# Mutating a helical minibinder against a DUF3019 protein

The target was a DUF3019 domain-containing protein from Thalassotalea, possibly a single domain of it. Its binding site combined strands bearing hydrophobic and small polar side chains with a loop rich in arginine and lysine.

Target sequence: MRFKLGVKRWLLIAGILSQPLVNAQEVVLNISPTICIVNKMGEPCTMTVNVNWQTPNAGNYCLYQDAEQLTCWQNTASIATRLNIHLQQNMMFSLRDQETILAQKQIRVNASAPRKFRRKLRAQWSVF

Starting binder, 64 residues in two helices: SKQMMMNMLQDLLIMLEEIESELEAAAEEEEPGSEEYEMIEAMIDIIDDMIDTVTEMMLYLQNQ

Predicted starting complex, target first:
Amino acid sequence: MRFKLGVKRWLLIAGILSQPLVNAQEVVLNISPTICIVNKMGEPCTMTVNVNWQTPNAGNYCLYQDAEQLTCWQNTASIATRLNIHLQQNMMFSLRDQETILAQKQIRVNASAPRKFRRKLRAQWSVF
Amino acid sequence: SKQMMMNMLQDLLIMLEEIESELEAAAEEEEPGSEEYEMIEAMIDIIDDMIDTVTEMMLYLQNQ
């Protein structure tokens, strides 16, 4: 009798651990790379990114750069493609179902400013 | 591959930026001109050199 109760609890634990983690498949948006380099801030930055996204169900989805629609797909559940993008500042890329944002990723713009110039700016801010 | 190298450089850049941010925060807790402050500033200089190098490598690959 004692071991029968222990065995039942052990089987319930094993059953819980052996259940597949059936998470509701989330929307995944991957964009790579996520950092665009310019010589000077304010210059337009152009780069080619790999875009991969996946949704639980096929649908009509669009990729946006901030508020601007870049491209759309119809009756599609996943995509792997290359895009040329243009940005002058950090911008948010989002996969949307109509107006609903399903996933998003920021792309940054960094300058390749000389080290001594960047240090001078940091020192000025630390005085304040 | 070019993509793999770009991803690795991006990860390195992000890590270096985080280290620099921690060093800058640590320097704020020290008296300017103290030995501790000067040591932290020297480490920041090294990190800035690494950031500049990684950034130039990324710019080169980006323009390939």

All structures and effects here came from a structure prediction model, and real binding may differ. Each trial applied paired binder mutations to the baseline, the best design up to that point.

## 1. Positions 20 and 59

Glutamate 20, which had no steady contact, went to proline, and leucine 59, which lay against target Ile37, to lysine. The variant was predicted to bind more tightly and became the baseline. Lys59 kept the Ile37 contact and hydrogen-bonded to target Asn39 and Ser112, while Pro20 only grazed target Arg115 and Arg119. The added bonds may have helped, though neither mutation was tested alone.

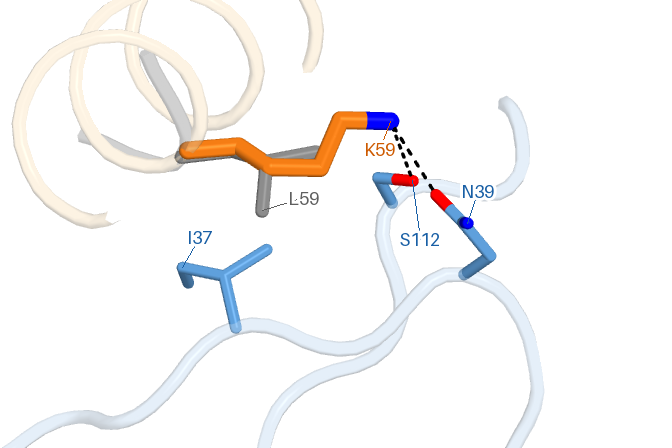
Leucine 59 to lysine near target Ile37, Asn39 and Ser112, with the old side chain gray, the new orange and target residues blue. Here and below, any dashes link polar atoms that lie close in one sampled model; only those that persist from model to model count as bonds in the text.

## 2. Positions 24 and 52

This trial changed glutamate 24 to tyrosine and aspartate 52 to tryptophan. The former had a salt bridge to target Arg119; the latter touched target Pro114 and bonded to the Arg115 backbone. Predicted binding was essentially unchanged, so the baseline stood. Tyr24 made no lasting contact, but Trp52 rested on Arg115 and bonded to the target's Ala113 backbone, perhaps offsetting the losses.

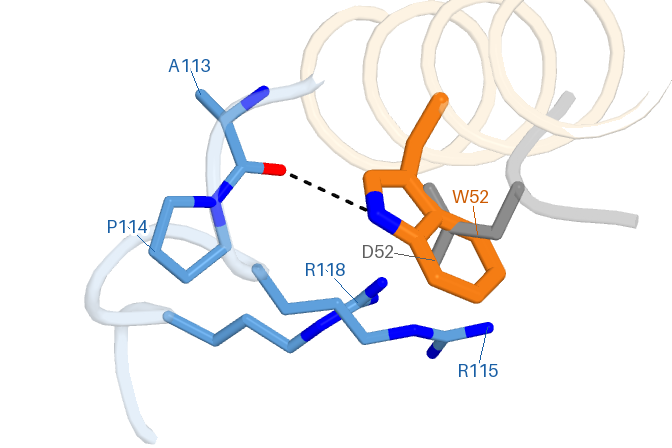
Aspartate 52 to tryptophan, with target Ala113, Pro114, Arg115 and Arg118.

## 3. Positions 55 and 56

Threonine 55, set against target Ile37 and Ser112, became isoleucine, and glutamate 56, which brushed Ser112, became alanine. The pair was predicted to bind far more weakly and was dropped. Ile55 kept the same partners and Ala56 had none. Binder Gln10 lost its bond to the target's Ile35 backbone, so the helices may have seated less well.

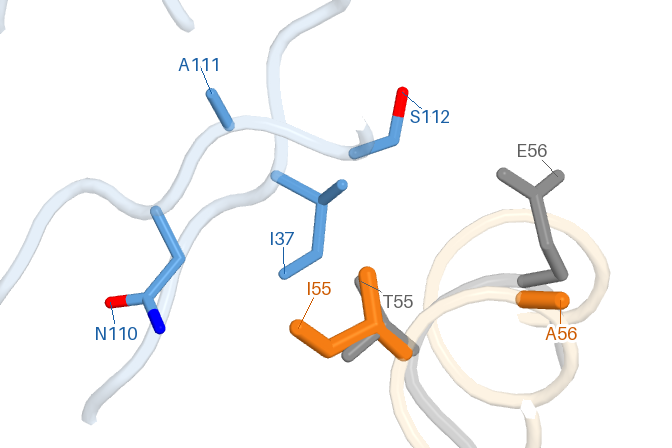
Threonine 55 to isoleucine and glutamate 56 to alanine, with target Ile37, Asn110, Ala111 and Ser112.

## 4. Positions 13 and 49

The mutations were leucine 13 to glycine and aspartate 49 to serine. The leucine had skimmed target Ile35 and Asn110, and the aspartate had paired with target Lys116. Much weaker binding was predicted, and both were discarded. The model could not place the binder reliably. Glycine tends to destabilize helices, a plausible cause alongside the lost salt bridge.

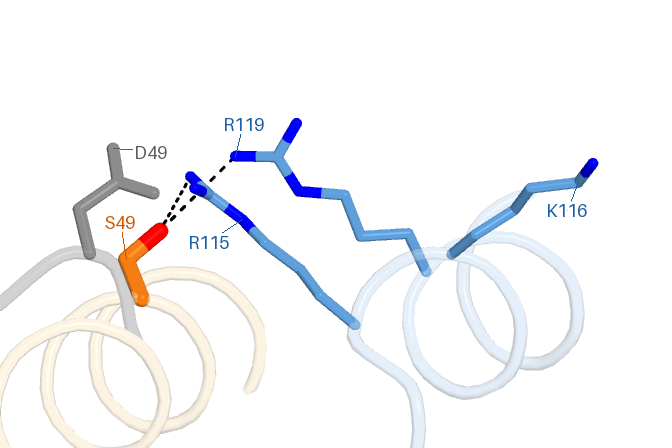
Aspartate 49 to serine, with target Arg115, Lys116 and Arg119.

## 5. Positions 10 and 48

Glutamine 10 went to aspartate and aspartate 48 to glutamate. Gln10 had packed along target Pro33 to Ile35, bonding to the Thr34 side chain and the Thr34 and Ile35 backbone; Asp48 had paired with target Arg115 and Arg119. This design was predicted to bind more tightly and replaced the baseline.

Asp10 preserved those hydrogen bonds, binder Leu13 regained its packing on Ile35, and Glu48 only grazed target Arg118. A short carboxylate may suit that exposed backbone, since it readily accepts bonds from amide NH groups, but its share of the gain was not isolated.

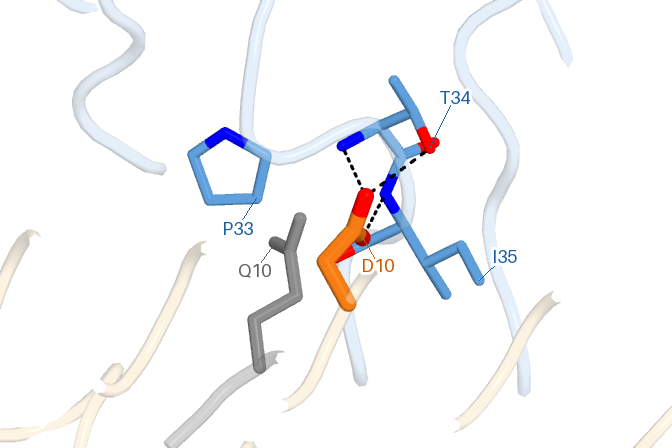
Glutamine 10 to aspartate, with target Pro33, Thr34 and Ile35.

## 6. Positions 42 and 49

Alanine 42, clear of the target, became aspartate, and aspartate 49, now just reaching target Lys120, became asparagine. The prediction hardly moved, and neither was kept. Asp42 found no partner, while Asn49 hydrogen-bonded to target Arg115. Binder Glu48 and Asp52 picked up target Arg118, suggesting that neighboring acids could cover for a lost charge.

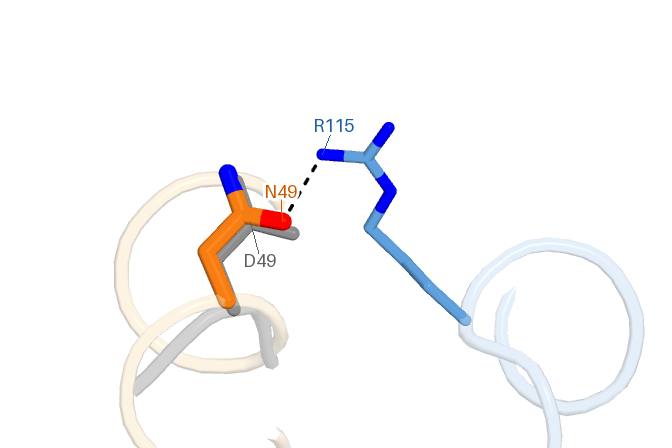
Aspartate 49 to asparagine near target Arg115, with the old binder overlaid on the new pose.

## 7. Positions 10 and 59

Aspartate 10 was changed to alanine and lysine 59 to leucine. They had hydrogen-bonded to the target at Thr34 and Ile35, and at Asn39 and Ser112, respectively. The result was predicted to bind more weakly and was set aside. The binder shifted, with Ala10 on target Ile35 and Leu59 on target Ile37. Neither side chain could hydrogen-bond, which probably loosened the alignment.

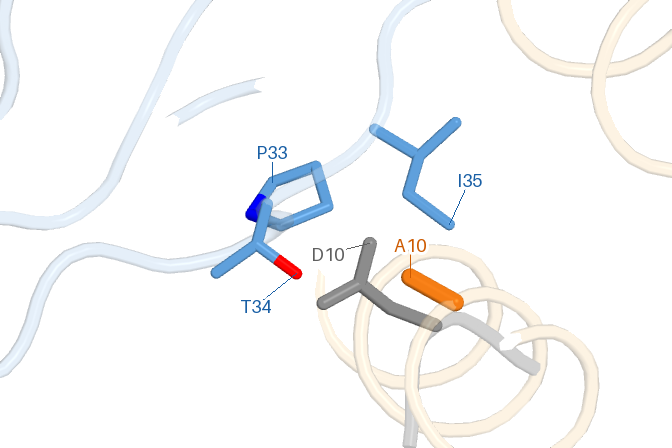
Aspartate 10 to alanine, with target Pro33, Thr34 and Ile35.

## 8. Positions 49 and 59

Here aspartate 49, at the fringe of target Lys120, went to tryptophan, and lysine 59, which reached target Ile37, Asn39 and Ser112, to asparagine. Predicted binding weakened, leaving the baseline in place. Trp49 merely brushed target Arg115. Asn59 kept Ile37 and Asn39, but both it and binder Thr55 lost Ser112, so the bulky ring apparently bought little to offset that loss.

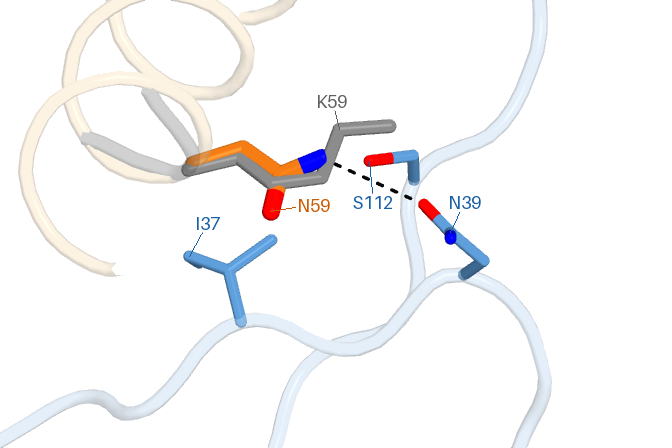
Lysine 59 to asparagine near target Ile37, Asn39 and Ser112, with the old binder overlaid on the new pose.

## 9. Positions 7 and 58

Asparagine 7, hydrogen-bonded to target Ser32, became isoleucine; methionine 58, lightly touching target Ile35 and Ile37, became aspartate. The variant was expected to bind much more weakly and was dropped. No dependable pose emerged. Removing a hydrogen bond and putting a charge beside hydrophobic side chains could each have contributed.

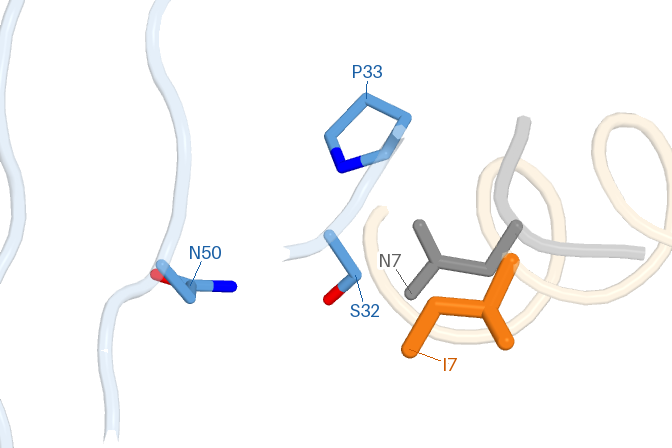
Asparagine 7 to isoleucine, with target Ser32, Pro33 and Asn50.

## 10. Positions 56 and 62

This trial took glutamate 56 to serine and glutamine 62 to isoleucine. The glutamate had grazed target Ser112, and the glutamine had packed on target Ile37 and bonded to its backbone. Far weaker binding was predicted, and the baseline stayed. Ser56 had no stable partner. Ile62 lay against target Cys36 and Ile37, but that packing probably could not replace the backbone bond.

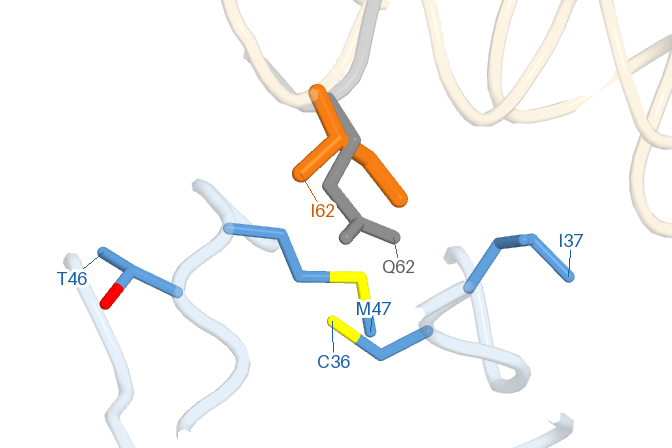
Glutamine 62 to isoleucine near target Cys36, Ile37, Thr46 and Met47, with the old binder overlaid on the new pose.

## 11. Positions 44 and 59

Isoleucine 44, without a steady contact, went to phenylalanine, and lysine 59, bonded to target Asn39 and Ser112, to leucine. The design was predicted to bind more tightly and became the baseline.

Phe44 packed against target Arg119, Lys120 and Leu121, and binder Glu24 and Ala27 also met Leu121. The ring likely offered a broad surface for that leucine and the aliphatic stems of the basic residues. Leu59 retained only target Ile37, showing that the lysine's bonds were dispensable here and pointing to position 10 as the likelier problem in trial 7.

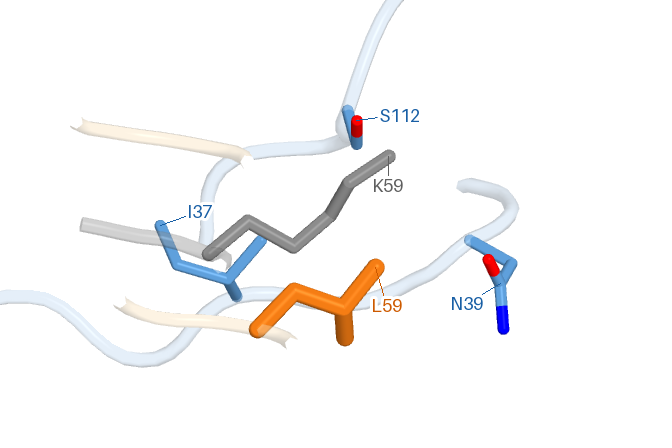
Lysine 59 to leucine, with target Ile37, Asn39 and Ser112.

## 12. Positions 52 and 58

Aspartate 52, now paired with target Arg118, became asparagine, and methionine 58, close to target Ile35 and Ile37, became phenylalanine. Predicted binding fell sharply, so neither was retained. Asn52 only skimmed target Ala113 to Arg115. Phe58 packed on target Pro33, Ile35 and Ile37, yet binder Glu24 and Ala27 lost target Leu121. Since position 52 had tolerated an uncharged residue in trial 2, the ring at 58 may have disturbed the wider fit.

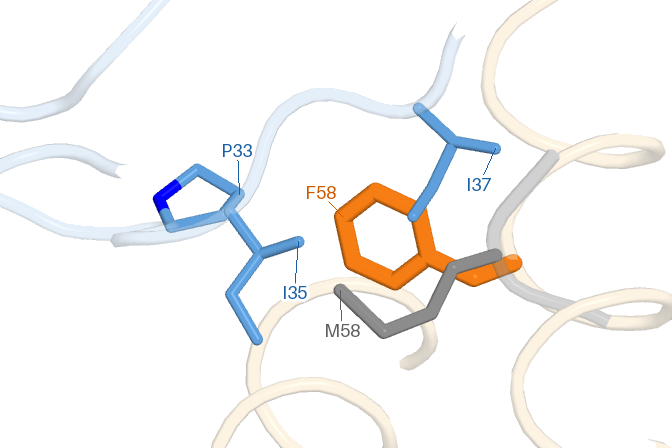
Methionine 58 to phenylalanine, with target Pro33, Ile35 and Ile37.

## 13. Positions 10 and 48

The mutations were aspartate 10 to lysine and glutamate 48 to phenylalanine. Asp10 had bonded to target Thr34 and Ile35, and Glu48 had rested on target Arg118. This pair was predicted to bind far more weakly and was discarded. Its placement was too uncertain to read contacts from. Lysine cannot accept hydrogen bonds with its charged amine, which may explain part of the loss.

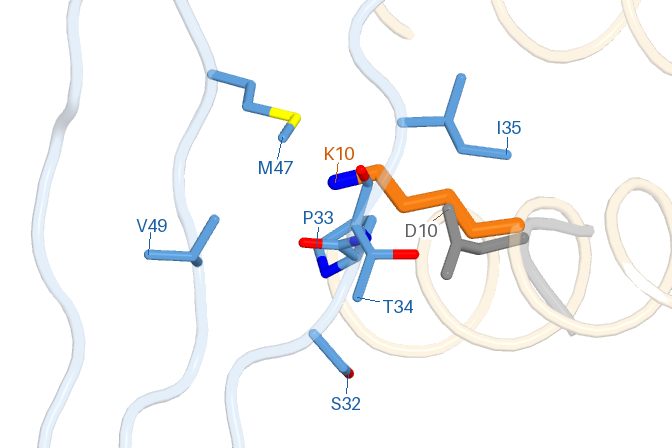
Aspartate 10 to lysine near target Ser32, Pro33, Thr34, Ile35, Met47 and Val49, with the variant overlaid on the earlier pose.

## 14. Positions 3 and 40

Glutamine 3 went to methionine and isoleucine 40 to tyrosine. Gln3 had touched target Thr48 and Arg82, bonding to the Thr48 backbone, while Ile40 had brushed target Leu121. The variant was predicted to bind about as tightly and was not adopted. Met3 spread across target Thr48, Val49, Asn50 and Arg82, seemingly trading a bond for packing. Tyr40 stayed peripheral.

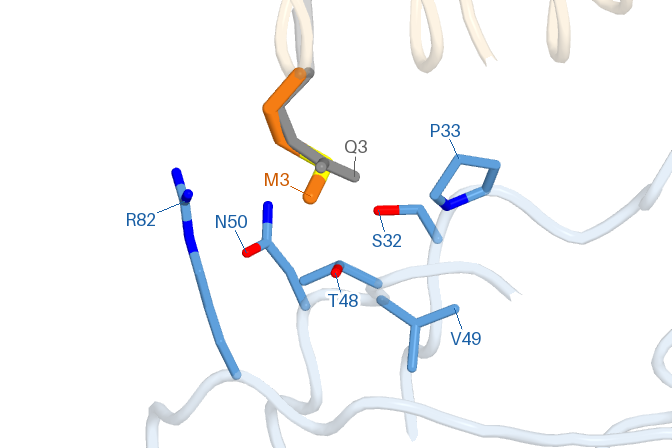
Glutamine 3 to methionine, with target Ser32, Pro33, Thr48, Val49, Asn50 and Arg82.

## 15. Positions 24 and 41

Glutamate 24 became serine and glutamate 41 became aspartate. Both had lain against target Leu121, pairing with target Arg119 and Arg122, respectively. Weaker binding was predicted, and the baseline held. Neither replacement kept a steady contact, and binder Phe44 lost target Arg119 and Lys120. The shorter side chains probably could not hold the loop near the ring.

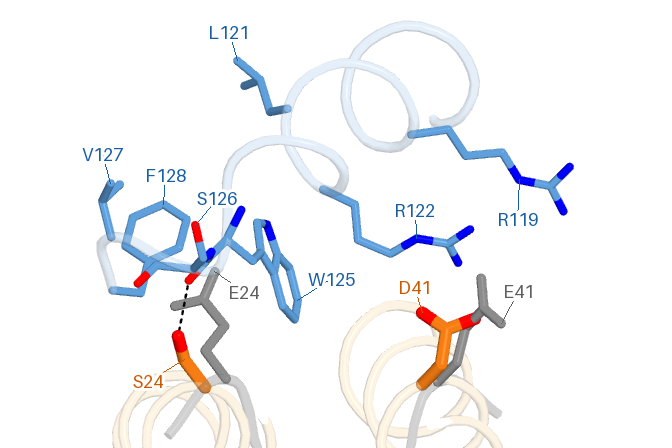
Glutamate 24 to serine and glutamate 41 to aspartate, with target Arg119, Leu121, Arg122, Trp125, Ser126, Val127 and Phe128.

## 16. Positions 10 and 53

Aspartate 10, bonded to target Thr34 and Ile35, went to leucine, and threonine 53, bonded to target Arg115, to glutamine. The design was predicted to bind much more weakly and was dropped. The binder moved, leaving Leu10 on target Ile35 and Asn110 and Gln53 without a partner. As with alanine, a nonpolar residue at 10 apparently failed to keep the helix in register.

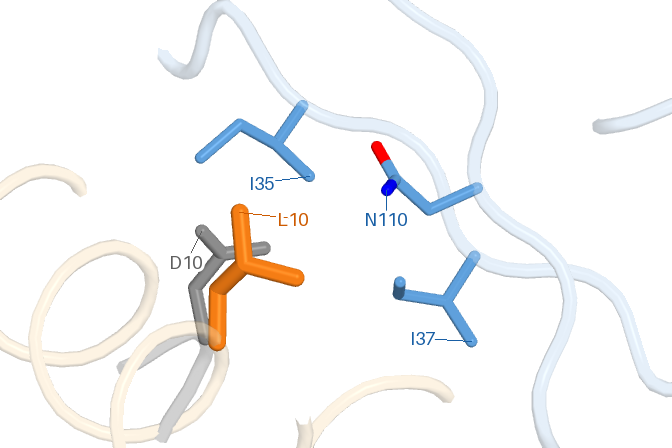
Aspartate 10 to leucine near target Ile35, Ile37 and Asn110, with the old binder overlaid on the new pose.

## 17. Positions 20 and 56

This trial changed proline 20, which grazed target Arg119, to lysine, and glutamate 56, now paired with target Arg115, to tyrosine. Predicted binding stayed level, and the baseline was retained. Lys20 had no lasting contact and Tyr56 just reached target Ser112. Binder Met58 gained target Ile37 while packing around target Leu121 thinned; the contacts did not clearly explain the even result.

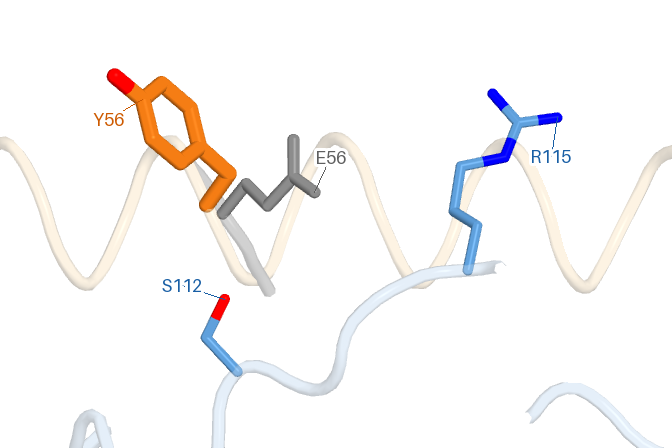
Glutamate 56 to tyrosine, with target Ser112 and Arg115.

## 18. Positions 24 and 37

Glutamate 24 went to tryptophan and tyrosine 37 to glutamate. Glu24 had engaged target Arg119 and Leu121, and Tyr37 had brushed target Leu121 and Arg122. The pair was predicted to bind more weakly and was set aside. Neither new residue held a contact, and binder Phe44 again lost target Arg119 and Lys120. Glu24, replaceable in trial 2, may have mattered more once Phe44 was present.

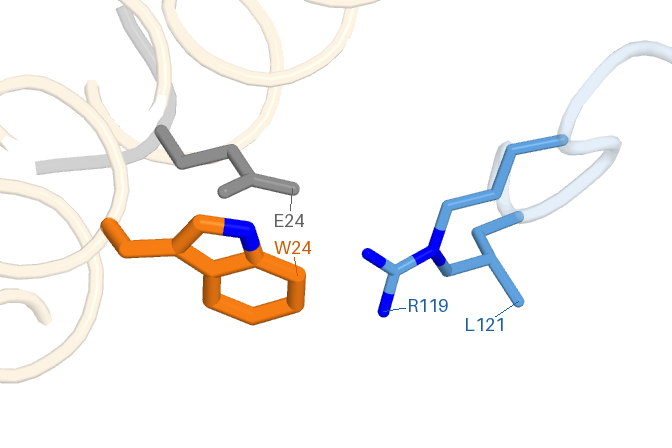
Glutamate 24 to tryptophan, with target Arg119 and Leu121.

## 19. Positions 44 and 59

Phenylalanine 44, packed on target Arg119 to Leu121, became leucine, and leucine 59, on target Ile37, became isoleucine. Far weaker binding was predicted, and neither was kept. Ile59 still met Ile37, but Leu44 had no steady contact, and binder Glu24 and Ala27 lost Leu121. Like the earlier isoleucine, leucine at 44 seemed unable to gather the loop.

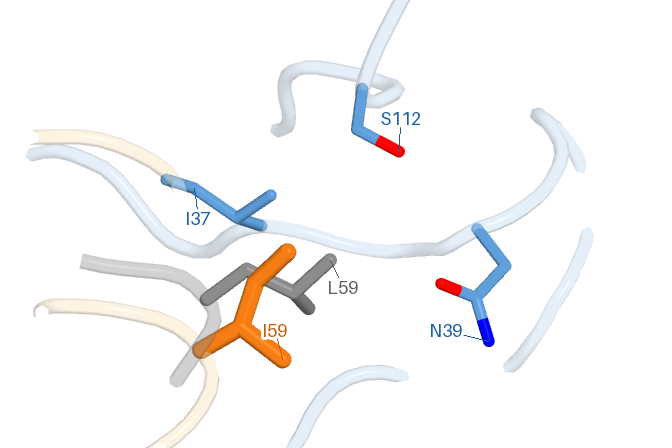
Leucine 59 to isoleucine, with target Ile37, Asn39 and Ser112.

## What the predictions favored

The best design came from trial 11. It had a confidently modelled interface and was predicted to bind far more tightly than the start. Its net mutations were glutamine 10 to aspartate, glutamate 20 to proline, isoleucine 44 to phenylalanine and aspartate 48 to glutamate.

Final sequence: SKQMMMNMLDDLLIMLEEIPSELEAAAEEEEPGSEEYEMIEAMFDIIEDMIDTVTEMMLYLQNQ

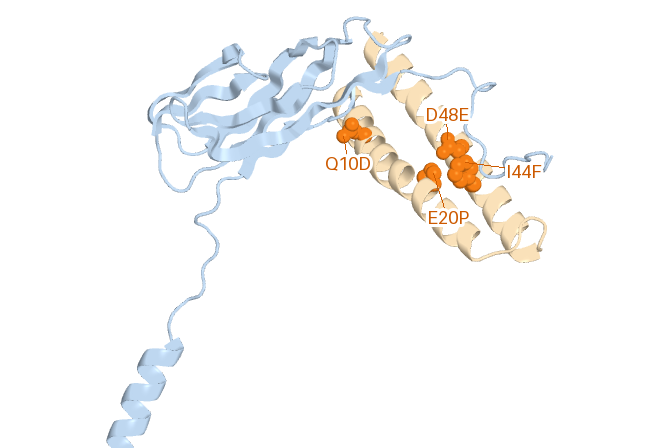
The final complex, with the target pale blue, the binder pale orange and side chains differing from the start as orange spheres.

Along the target's Ser32 to Ile37 stretch, the predictions favored hydrogen bonding flanked by modest hydrophobic packing. Binder position 10 suited an acceptor, aspartate or glutamine, for the Thr34 and Ile35 backbone. Asn7 bonded to target Ser32 and Gln62 to the Ile37 backbone, while binder Leu13, Thr55 and Leu59 covered the target's isoleucines. Lysine also served at 59.

At the target's basic loop, they favored an aromatic ring at binder position 44, with long glutamates at 24 and 41 reaching target Arg119, Leu121 and Arg122. The acids at binder positions 49, 52 and 56 complemented target Arg115 and Arg118, though each could be replaced in some pairing.

Because mutations came in pairs, the warnings were tentative. The predictions disfavored nonpolar or positive residues at binder position 10, nonpolar ones at 7 and 62, glycine at 13, isoleucine at 55, aspartate or phenylalanine at 58, shorter side chains at 24 and 41, and an aliphatic residue in place of the ring at 44.